The target was a DUF4258 domain-containing protein.

Its sequence: MNTHKQIQQIAATDELLDQAITLTPIRKPKDLNHLQRRQQQRAISNDMIRVAIAYGQQRSDRHGAIIYTLSDRQLKTSPYAKFTDTLRGLQVICLQDFQNLQILTTYWNFDSKRKARK

The starting nanobody: QVQLVESGGGLAQAGGSLRLSCAASGRTFYIKYMAWFRQPPGKEREFVAAGNRDLPITYYADSVKGRFTISRDNAKNTVYLQMNSLKPEDTAVYYCAAGVVLLSSRPESWDYWGQGTQVTVSS

This is the structural model for those sequences.
């Protein structure tokens, strides 16, 4: 069973994931599938996005977005600790409105992946 | 697991003030949001206020805006609700809630709950 499938199985029983979150991508006028395309280009599943939002460290981007980052520190006490090599450095960028969380984009922070290996 | 313990409830007179505290303990590392809900006698639990632990993001129910202030002390893993200009209709059991993902007025969106503290406001 591949790593994404194993993460999906754990996420399906994780009560901290998405009982209140629908992944709502920001719709761009000329690219209605922007988030899905970025996920495919970067091998990032919906469940990995949910893990980053629930378990990641949050910071502001100074323009109203929240950035969630998975690091080794965030992962080591989570149900996903054994997948740290797969998940470290994942970043998810969101806009939070009251009662809503919209996903702008997602990507890998390769500097975080290099630091954790040291 | 996360444990939430409310304190500071009690009796107040109309126009008075109370300060509620909610101390969080246990696996609090992932908690991003804390909130206050209340349940007036014979009514459903309703949202009062919520805030983000790290970011300057807060929300208030319309009925308490300008009278109540949510604040935090992250060193103590504690959130506060300063309640000023109290009214008899503020009488309720006040509940602390904590969540990892979303600020919401819906109780089912919150992952952890305290046992509640009674606030009674007399005329």
């Amino acid at each position: 069973m591949n790593t994404h499938k194993q993460i999906q199985q754990i996420a399906a029983t994780d009560e901290l994931l998405d009982q209140a979150i629908t992944l709502t991508p920001i719709r761009k006028p000329k690219d209605l599938n922007h988030l899905q395309r970025r996920q495919q280009q970067r091998a990032i599943s919906n469940d990995m996005i949910r893990v980053a939002i629930a378990y990641g460290q949050q910071r502001s981007d100074r323009h109203g977005a929240i950035i969630y980052t998975l690091s080794d520190r965030q992962l080591k006490t989570s149900p996903y600790a054994k997948f740290t090599d797969t998940l470290r450095g994942l970043q998810v960028i969101c806009l939070q409105d009251f009662q809503n969380l919209q996903i702008l984009t997602t990507y890998w922070n390769f500097d975080s992946k290099r630091k954790a290996r040291k | 697991q996360v444990q939430l313990v409310e304190s500071g409830g009690g009796l107040a007179q109309a126009g008075g003030s109370l300060r509620l505290s909610c101390a969080a303990s246990g696996r609090t590392f992932y908690i991003k949001y804390m909130a206050w809900f209340r349940q007036p006698p014979g009514k459903e639990r309703e949202f009062v206020a919520a805030g983000n632990r790290d970011l300057p993001i807060t929300y208030y129910a319309d009925s308490v805006k300008g009278r109540f202030t949510i604040s935090r002390d992250n060193a103590k893993n504690t959130v506060y609700l300063q309640m000023n200009s109290l009214k008899p209709e503020d009488t309720a059991v006040y509940y602390c809630a904590a969540g990892v993902v979303l600020l919401s007025s819906r109780p089912e969106s919150w992952d952890y709950w305290g046992q509640g503290t009674q606030v009674t406001v007399s005329s």

Nothing here was measured in an experiment: every structure and every effect on binding was predicted by computation.

## Step 1: Y30F

Let's begin in the binder's CDR1, numbering each chain sequentially. Y30F removed the hydroxyl from a tyrosine that lay against target Y55, T77 and S78 and hydrogen-bonded to T77 and the backbone of Q74 and S78.

Computed binding went down, so the starting design remained the incumbent, our best so far. Phenylalanine kept the packing but lost the hydrogen bonds, which suggested that the hydroxyl helped anchor this loop.

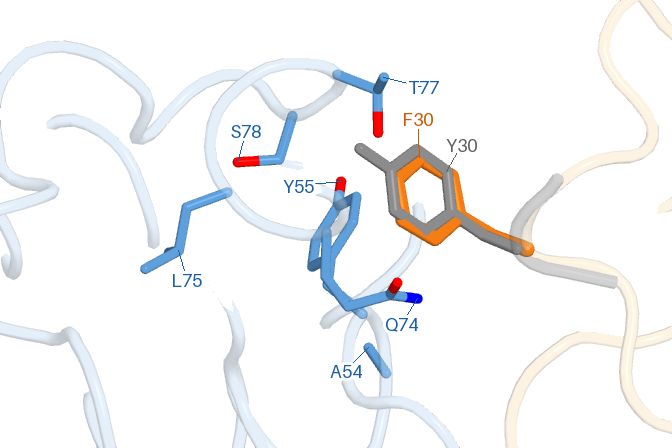
Y30F near target Y55, Q74, T77 and S78, with the old side chain in gray, the new one in orange and the target's residues in blue. Only one of the repeated predictions is pictured each time, with dashes for its possible hydrogen bonds; the text goes by what most predictions agree on, which may be fewer bonds.

## Step 2: Y30I

Y30I replaced the same tyrosine, with its packing and hydrogen bonds around target T77 and S78, by a branched aliphatic residue.

This was predicted to be strongly deleterious. The binder could no longer be placed reliably on the target, probably because isoleucine lacked the ring's reach as well as the hydroxyl.

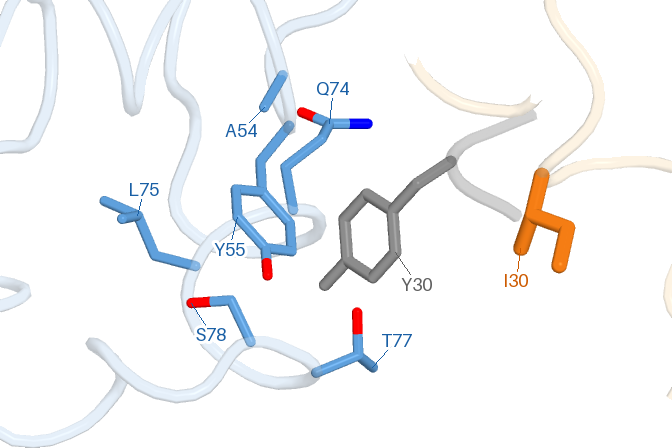
Y30I beside target Y55, Q74, T77 and S78.

## Step 3: Y59P

Over in CDR2, Y59P put proline in place of a tyrosine that leaned on target F98 and hydrogen-bonded to its backbone.

The mutation was computed to be unfavorable. Proline still touched F98, but its side chain could not donate a hydrogen bond, a likely source of the penalty. Elsewhere, binder Y30 gained a bond to the backbone of target T77, while binder K32 lost its bond to target G56.

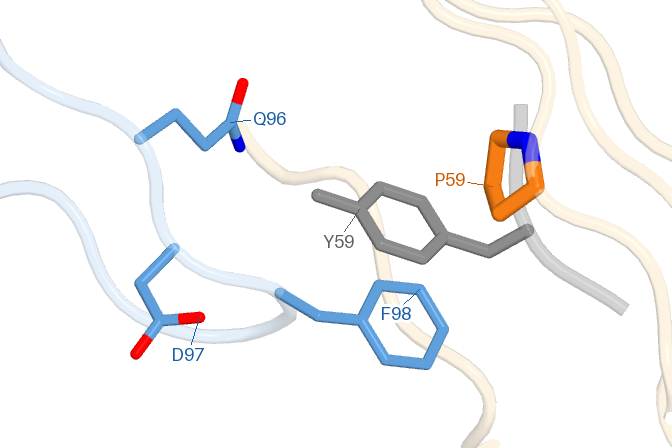
Y59P with target Q96, D97 and F98.

## Step 4: Y33D

Back in CDR1, Y33D exchanged a tyrosine that hydrogen-bonded to target Q96 for a short acidic residue.

Computed binding fell sharply, and no trustworthy complex emerged. The missing hydrogen bond need not have been the cause: a carboxylate is costly to take out of water, and this site may have offered it no compensation.

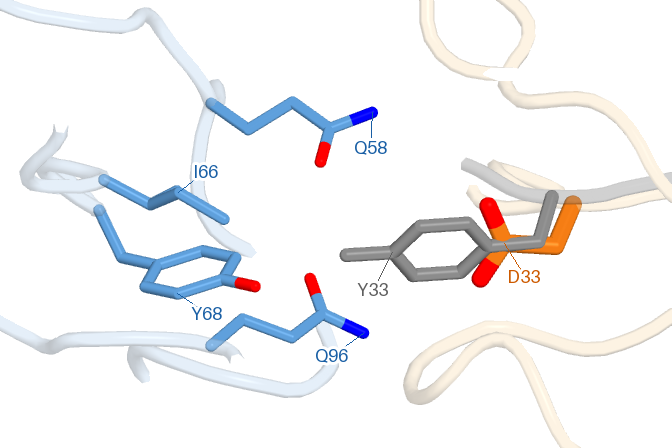
Y33D among target Q58, I66, Y68 and Q96.

## Step 5: L103E

In CDR3, L103E changed a leucine whose side chain rested on target F98 and whose backbone hydrogen-bonded to that of target Q99.

It was expected to reduce affinity greatly. The binding arrangement became uncertain, so there were no new contacts to read. Plausibly, a charged group was a poor substitute for a nonpolar one beside an aromatic ring.

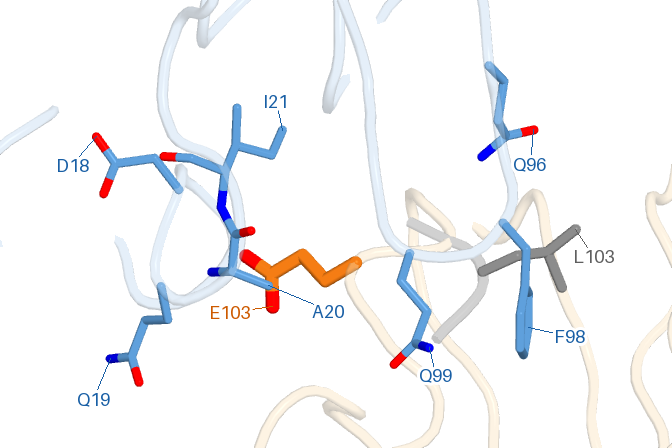
L103E, superimposed on the incumbent's pose, near target Q96, F98 and Q99.

## Step 6: K32E

K32E reversed a charge in CDR1. The lysine lay along target Q58 and Y68 and hydrogen-bonded to the backbone of I53, A54 and G56.

The reversal was computed to be highly unfavorable, leaving no dependable model of the complex. Backbone carbonyls at the end of a helix suit a positive hydrogen-bond donor, and glutamate would probably have been repelled by them.

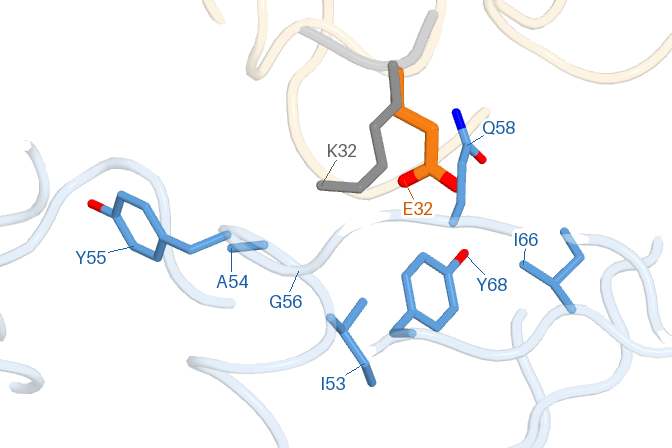
K32E, overlaid on the incumbent's pose, with target I53, A54, G56, Q58 and Y68.

## Step 7: S104N

S104N gave CDR3 an amide where serine had only grazed target F98 and Q99.

It was predicted to be neutral, and the incumbent stayed. Asparagine settled against Q99, and binder L102 reached F98. However, binder V101, L102 and L103 lost touch with target A54, N100 and F98, respectively, so gains and losses may have cancelled.

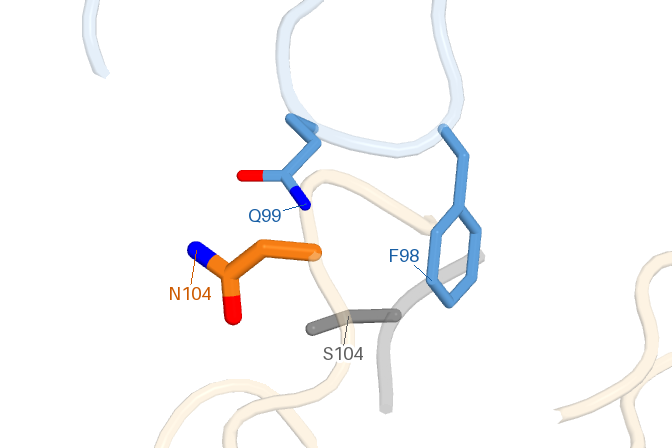
S104N next to target F98 and Q99.

## Step 8: Y30L

With Y30L, leucine replaced the CDR1 tyrosine that sat against target Y55 and bonded to Q74, T77 and S78.

Computed binding dropped steeply, and the binder found no convincing placement. Taken with phenylalanine and isoleucine, this suggested that hydrophobicity alone was insufficient here, and that both the flat ring and its polar tip mattered.

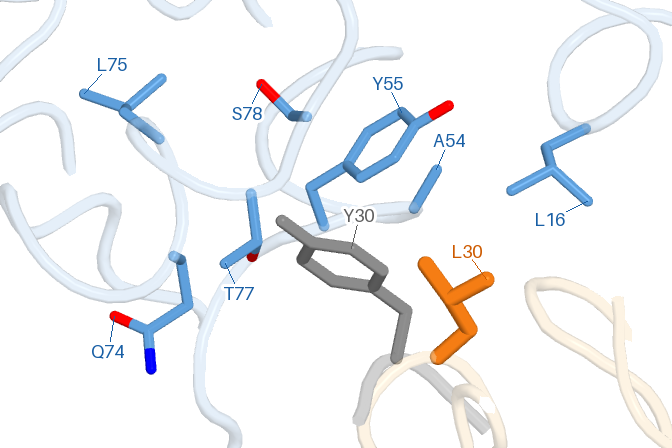
Y30L with target L16, Y55, Q74, T77 and S78.

## Step 9: L55W

L55W enlarged a CDR2 leucine that nestled against R59, S60 and I66 on the target's strands.

The prediction was that this would be severely deleterious. No reliable bound structure was available to show why, but the rigid indole may have been too bulky for the space that leucine occupied.

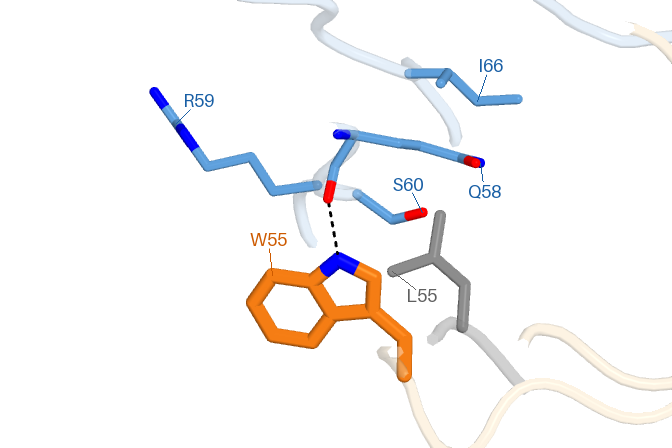
L55W beside target Q58, R59, S60 and I66.

## Step 10: L55A

L55A went the other way, trimming the leucine that touched target R59, S60 and I66 to a methyl group.

A large reduction in affinity was expected, and the binder's position was again unresolved. Alanine probably left too little surface to cover I66. The site seemed to prefer a nonpolar side chain of intermediate size.

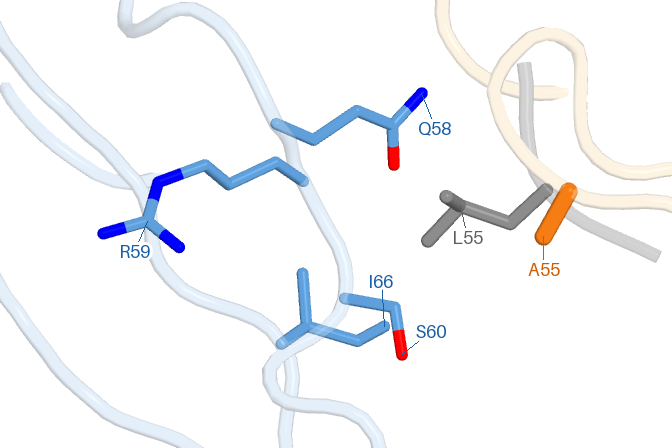
L55A, placed on the incumbent's pose, near target Q58, R59, S60 and I66.

## Step 11: S104E

S104E introduced a negative charge at the CDR3 serine that lightly brushed target F98 and Q99.

This was computed to be unfavorable. Glutamate contacted Q99 and binder Y30 gained a bond to the backbone of target T77, but binder V101 and L102 parted from target I53 and N100, respectively. Since asparagine had been tolerated, the extra length or charge may have unsettled the loop.

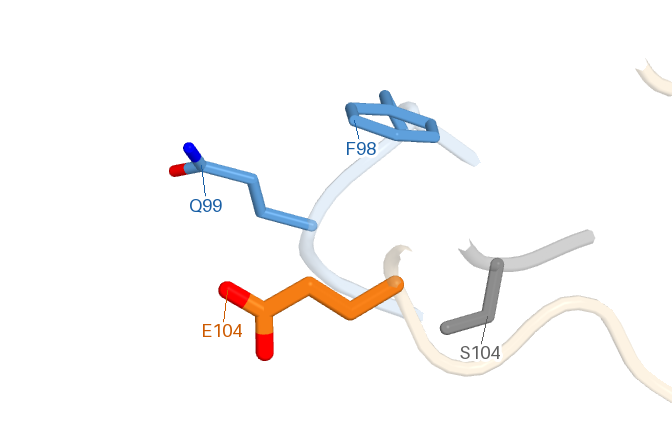
S104E alongside target F98 and Q99.

## Step 12: D111K

Further along CDR3, D111K swapped an aspartate that had no lasting contact with the target for a lysine.

Computed binding went up, and this variant became the incumbent. K111 reached target E15 and Q19, forming a salt bridge with E15. The likely explanation was that a long, positive side chain could engage an acidic loop residue that aspartate would have tended to repel.

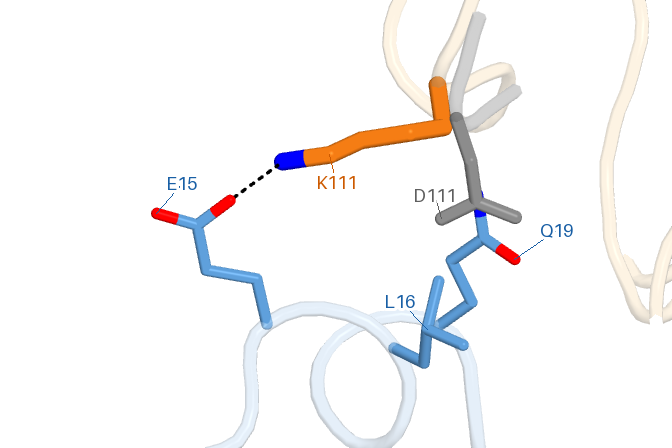
D111K with target E15, L16 and Q19.

## Step 13: Y30F

Now with D111K in place, Y30F again removed the binder hydroxyl that bonded to target Q74, T77 and S78.

Relative to the new incumbent, it was predicted to be deleterious, so tyrosine stayed. The ring touched target L16, Y55, T77 and S78, and binder F29 picked up T77. Apparently the extra packing could not make up for the missing hydrogen bonds.

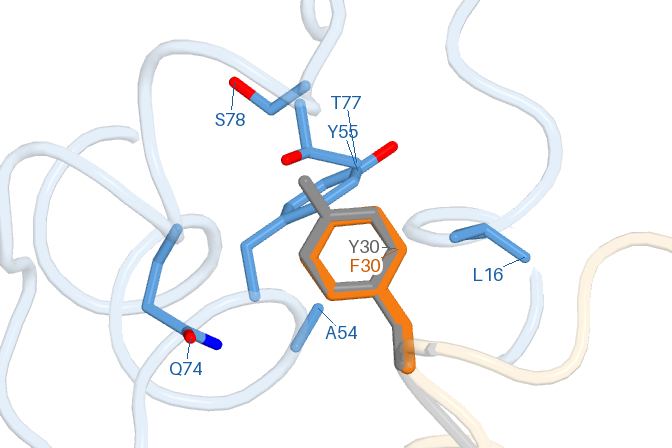
Y30F amid target L16, Y55, Q74, T77 and S78.

## Step 14: R106S

R106S shortened and neutralized a CDR3 arginine that made no persistent contact with the target.

Computed binding was essentially unchanged, and the mutation was not kept. Serine did not engage the target either, suggesting that this side chain contributed little in that design.

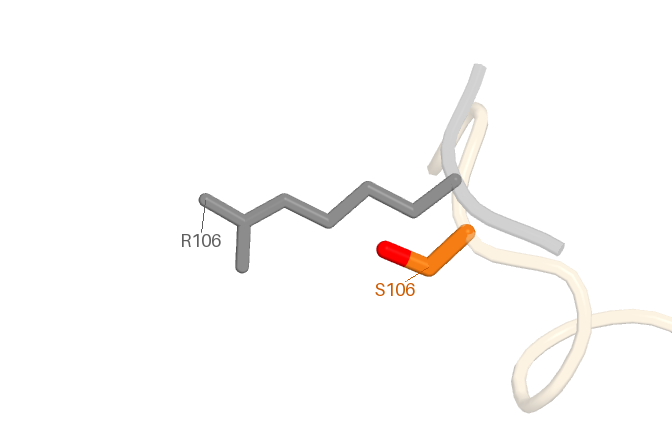
R106S, with no target residue near enough to be drawn.

## Step 15: Y33A

Y33A cut back the CDR1 tyrosine that hydrogen-bonded to target Q96, leaving a small, uncharged residue.

It was expected to enhance affinity, and D111K+Y33A became the incumbent. Alanine itself made no stable contact, but binder V101 now met target Y68 and L101, and binder L103 met Q96. Removing the ring may have let CDR3 settle closer. In that light, the earlier trouble with aspartate probably came from its charge more than from the loss of tyrosine.

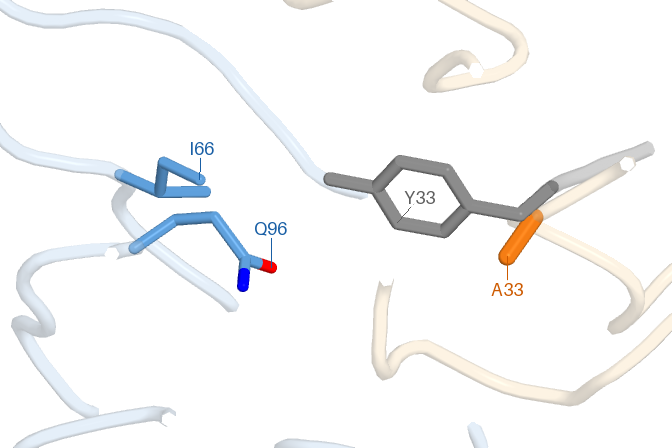
Y33A near target I66 and Q96.

## Step 16: R53Y

In CDR2, R53Y put an aromatic ring in place of an arginine that only skimmed target Q58.

The exchange was computed to be unfavorable, and the incumbent held. Tyrosine made equally slight contact with Q58. Over in CDR3, V100 lost touch with target Q19 and S104 lost a hydrogen bond to target Q99, but the contacts at the mutated site did not explain the result.

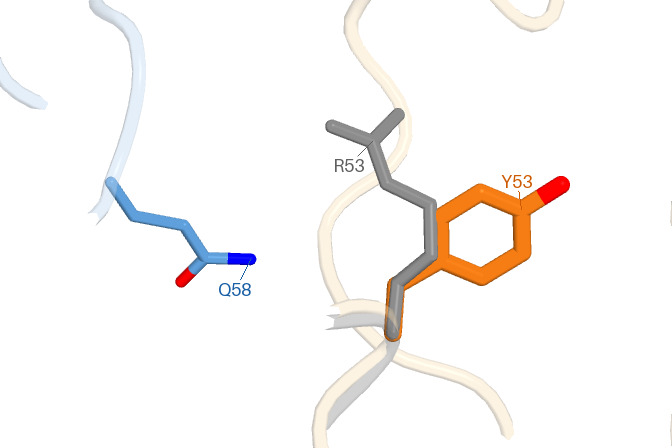
R53Y next to target Q58.

## Step 17: Y59G

Y59G removed the entire CDR2 side chain that lay against target F98 and bonded to its backbone.

This was predicted to be highly deleterious. Glycine scarcely reached F98. The CDR3 contacts also shifted: L103 moved from target Q96 to F98, L102 left target Q99 and replaced V101 against target L101, and Y112 met target L16. That rearrangement apparently could not offset losing both the ring and its hydrogen bond.

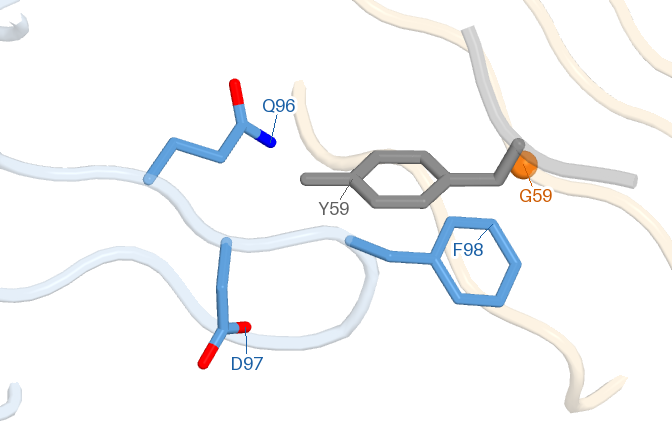
Y59G beside target Q96, D97 and F98.

## Step 18: K32H

K32H substituted histidine for the CDR1 lysine that ran past target Q58 and Y68 to bond with the backbone of I53, A54 and G56.

Computed binding went down by a wide margin, leaving the incumbent in place. Histidine touched Q58 and hydrogen-bonded to it, but the backbone bonds and the Y68 contact vanished, and binder V101 lost target L101. Being shorter and mostly uncharged, histidine probably could not satisfy the carbonyls at the helix end.

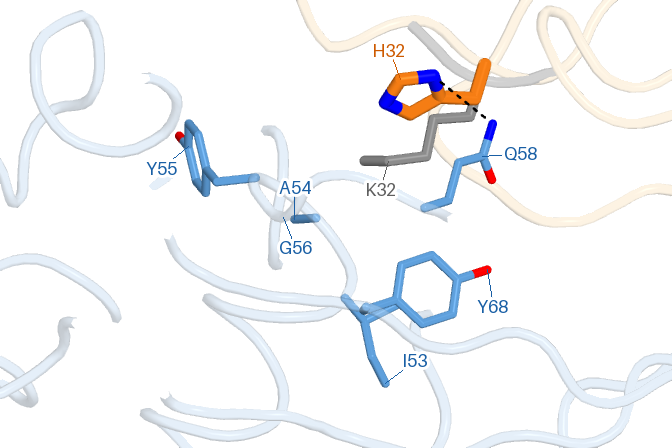
K32H with target I53, A54, G56, Q58 and Y68.

## The final design and its lessons

So where did we end up? The best design was D111K+Y33A, with a confidently modelled interface and predicted binding far better than at the start.

Its sequence: QVQLVESGGGLAQAGGSLRLSCAASGRTFYIKAMAWFRQPPGKEREFVAAGNRDLPITYYADSVKGRFTISRDNAKNTVYLQMNSLKPEDTAVYYCAAGVVLLSSRPESWKYWGQGTQVTVSS

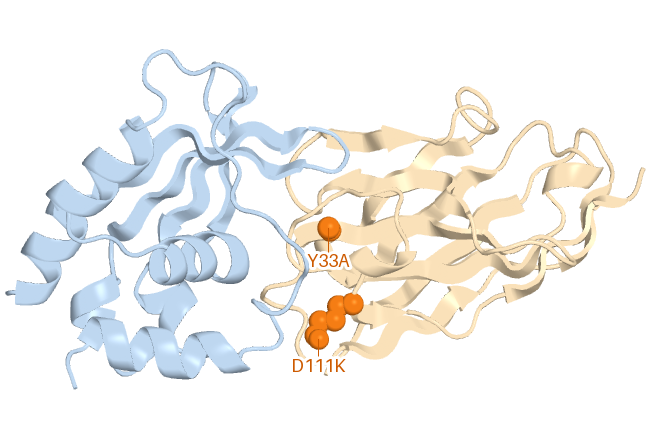
The whole final complex, with the target in pale blue, the binder in pale orange and the side chains changed by D111K+Y33A as orange spheres.

What should you take away about this target? First, the predictions favored side chains that could hydrogen-bond to its backbone. The binder did best with tyrosine at 30, addressing target Q74, T77 and S78; lysine at 32, addressing the helix end at target I53, A54 and G56; and tyrosine at 59, addressing target F98.

Second, they favored a good nonpolar fit, with leucine at binder 55 against target I66, and leucine over glutamate at binder 103. Around these, binder F29, F47, N52, D54, I57 and the rest of the CDR3 stretch from V100 to R106 completed the modelled interface, although most were never varied.

Third, the predicted gains came from a positive side chain at binder 111, paired with target E15, and a small, uncharged one at binder 33, which seemed to make room for CDR3.

Finally, the predictions argued against acidic residues at binder 32, 33, 103 and 104, histidine at 32, tyrosine at 53, a much larger or smaller residue at 55, and giving up the tyrosine at either 30 or 59.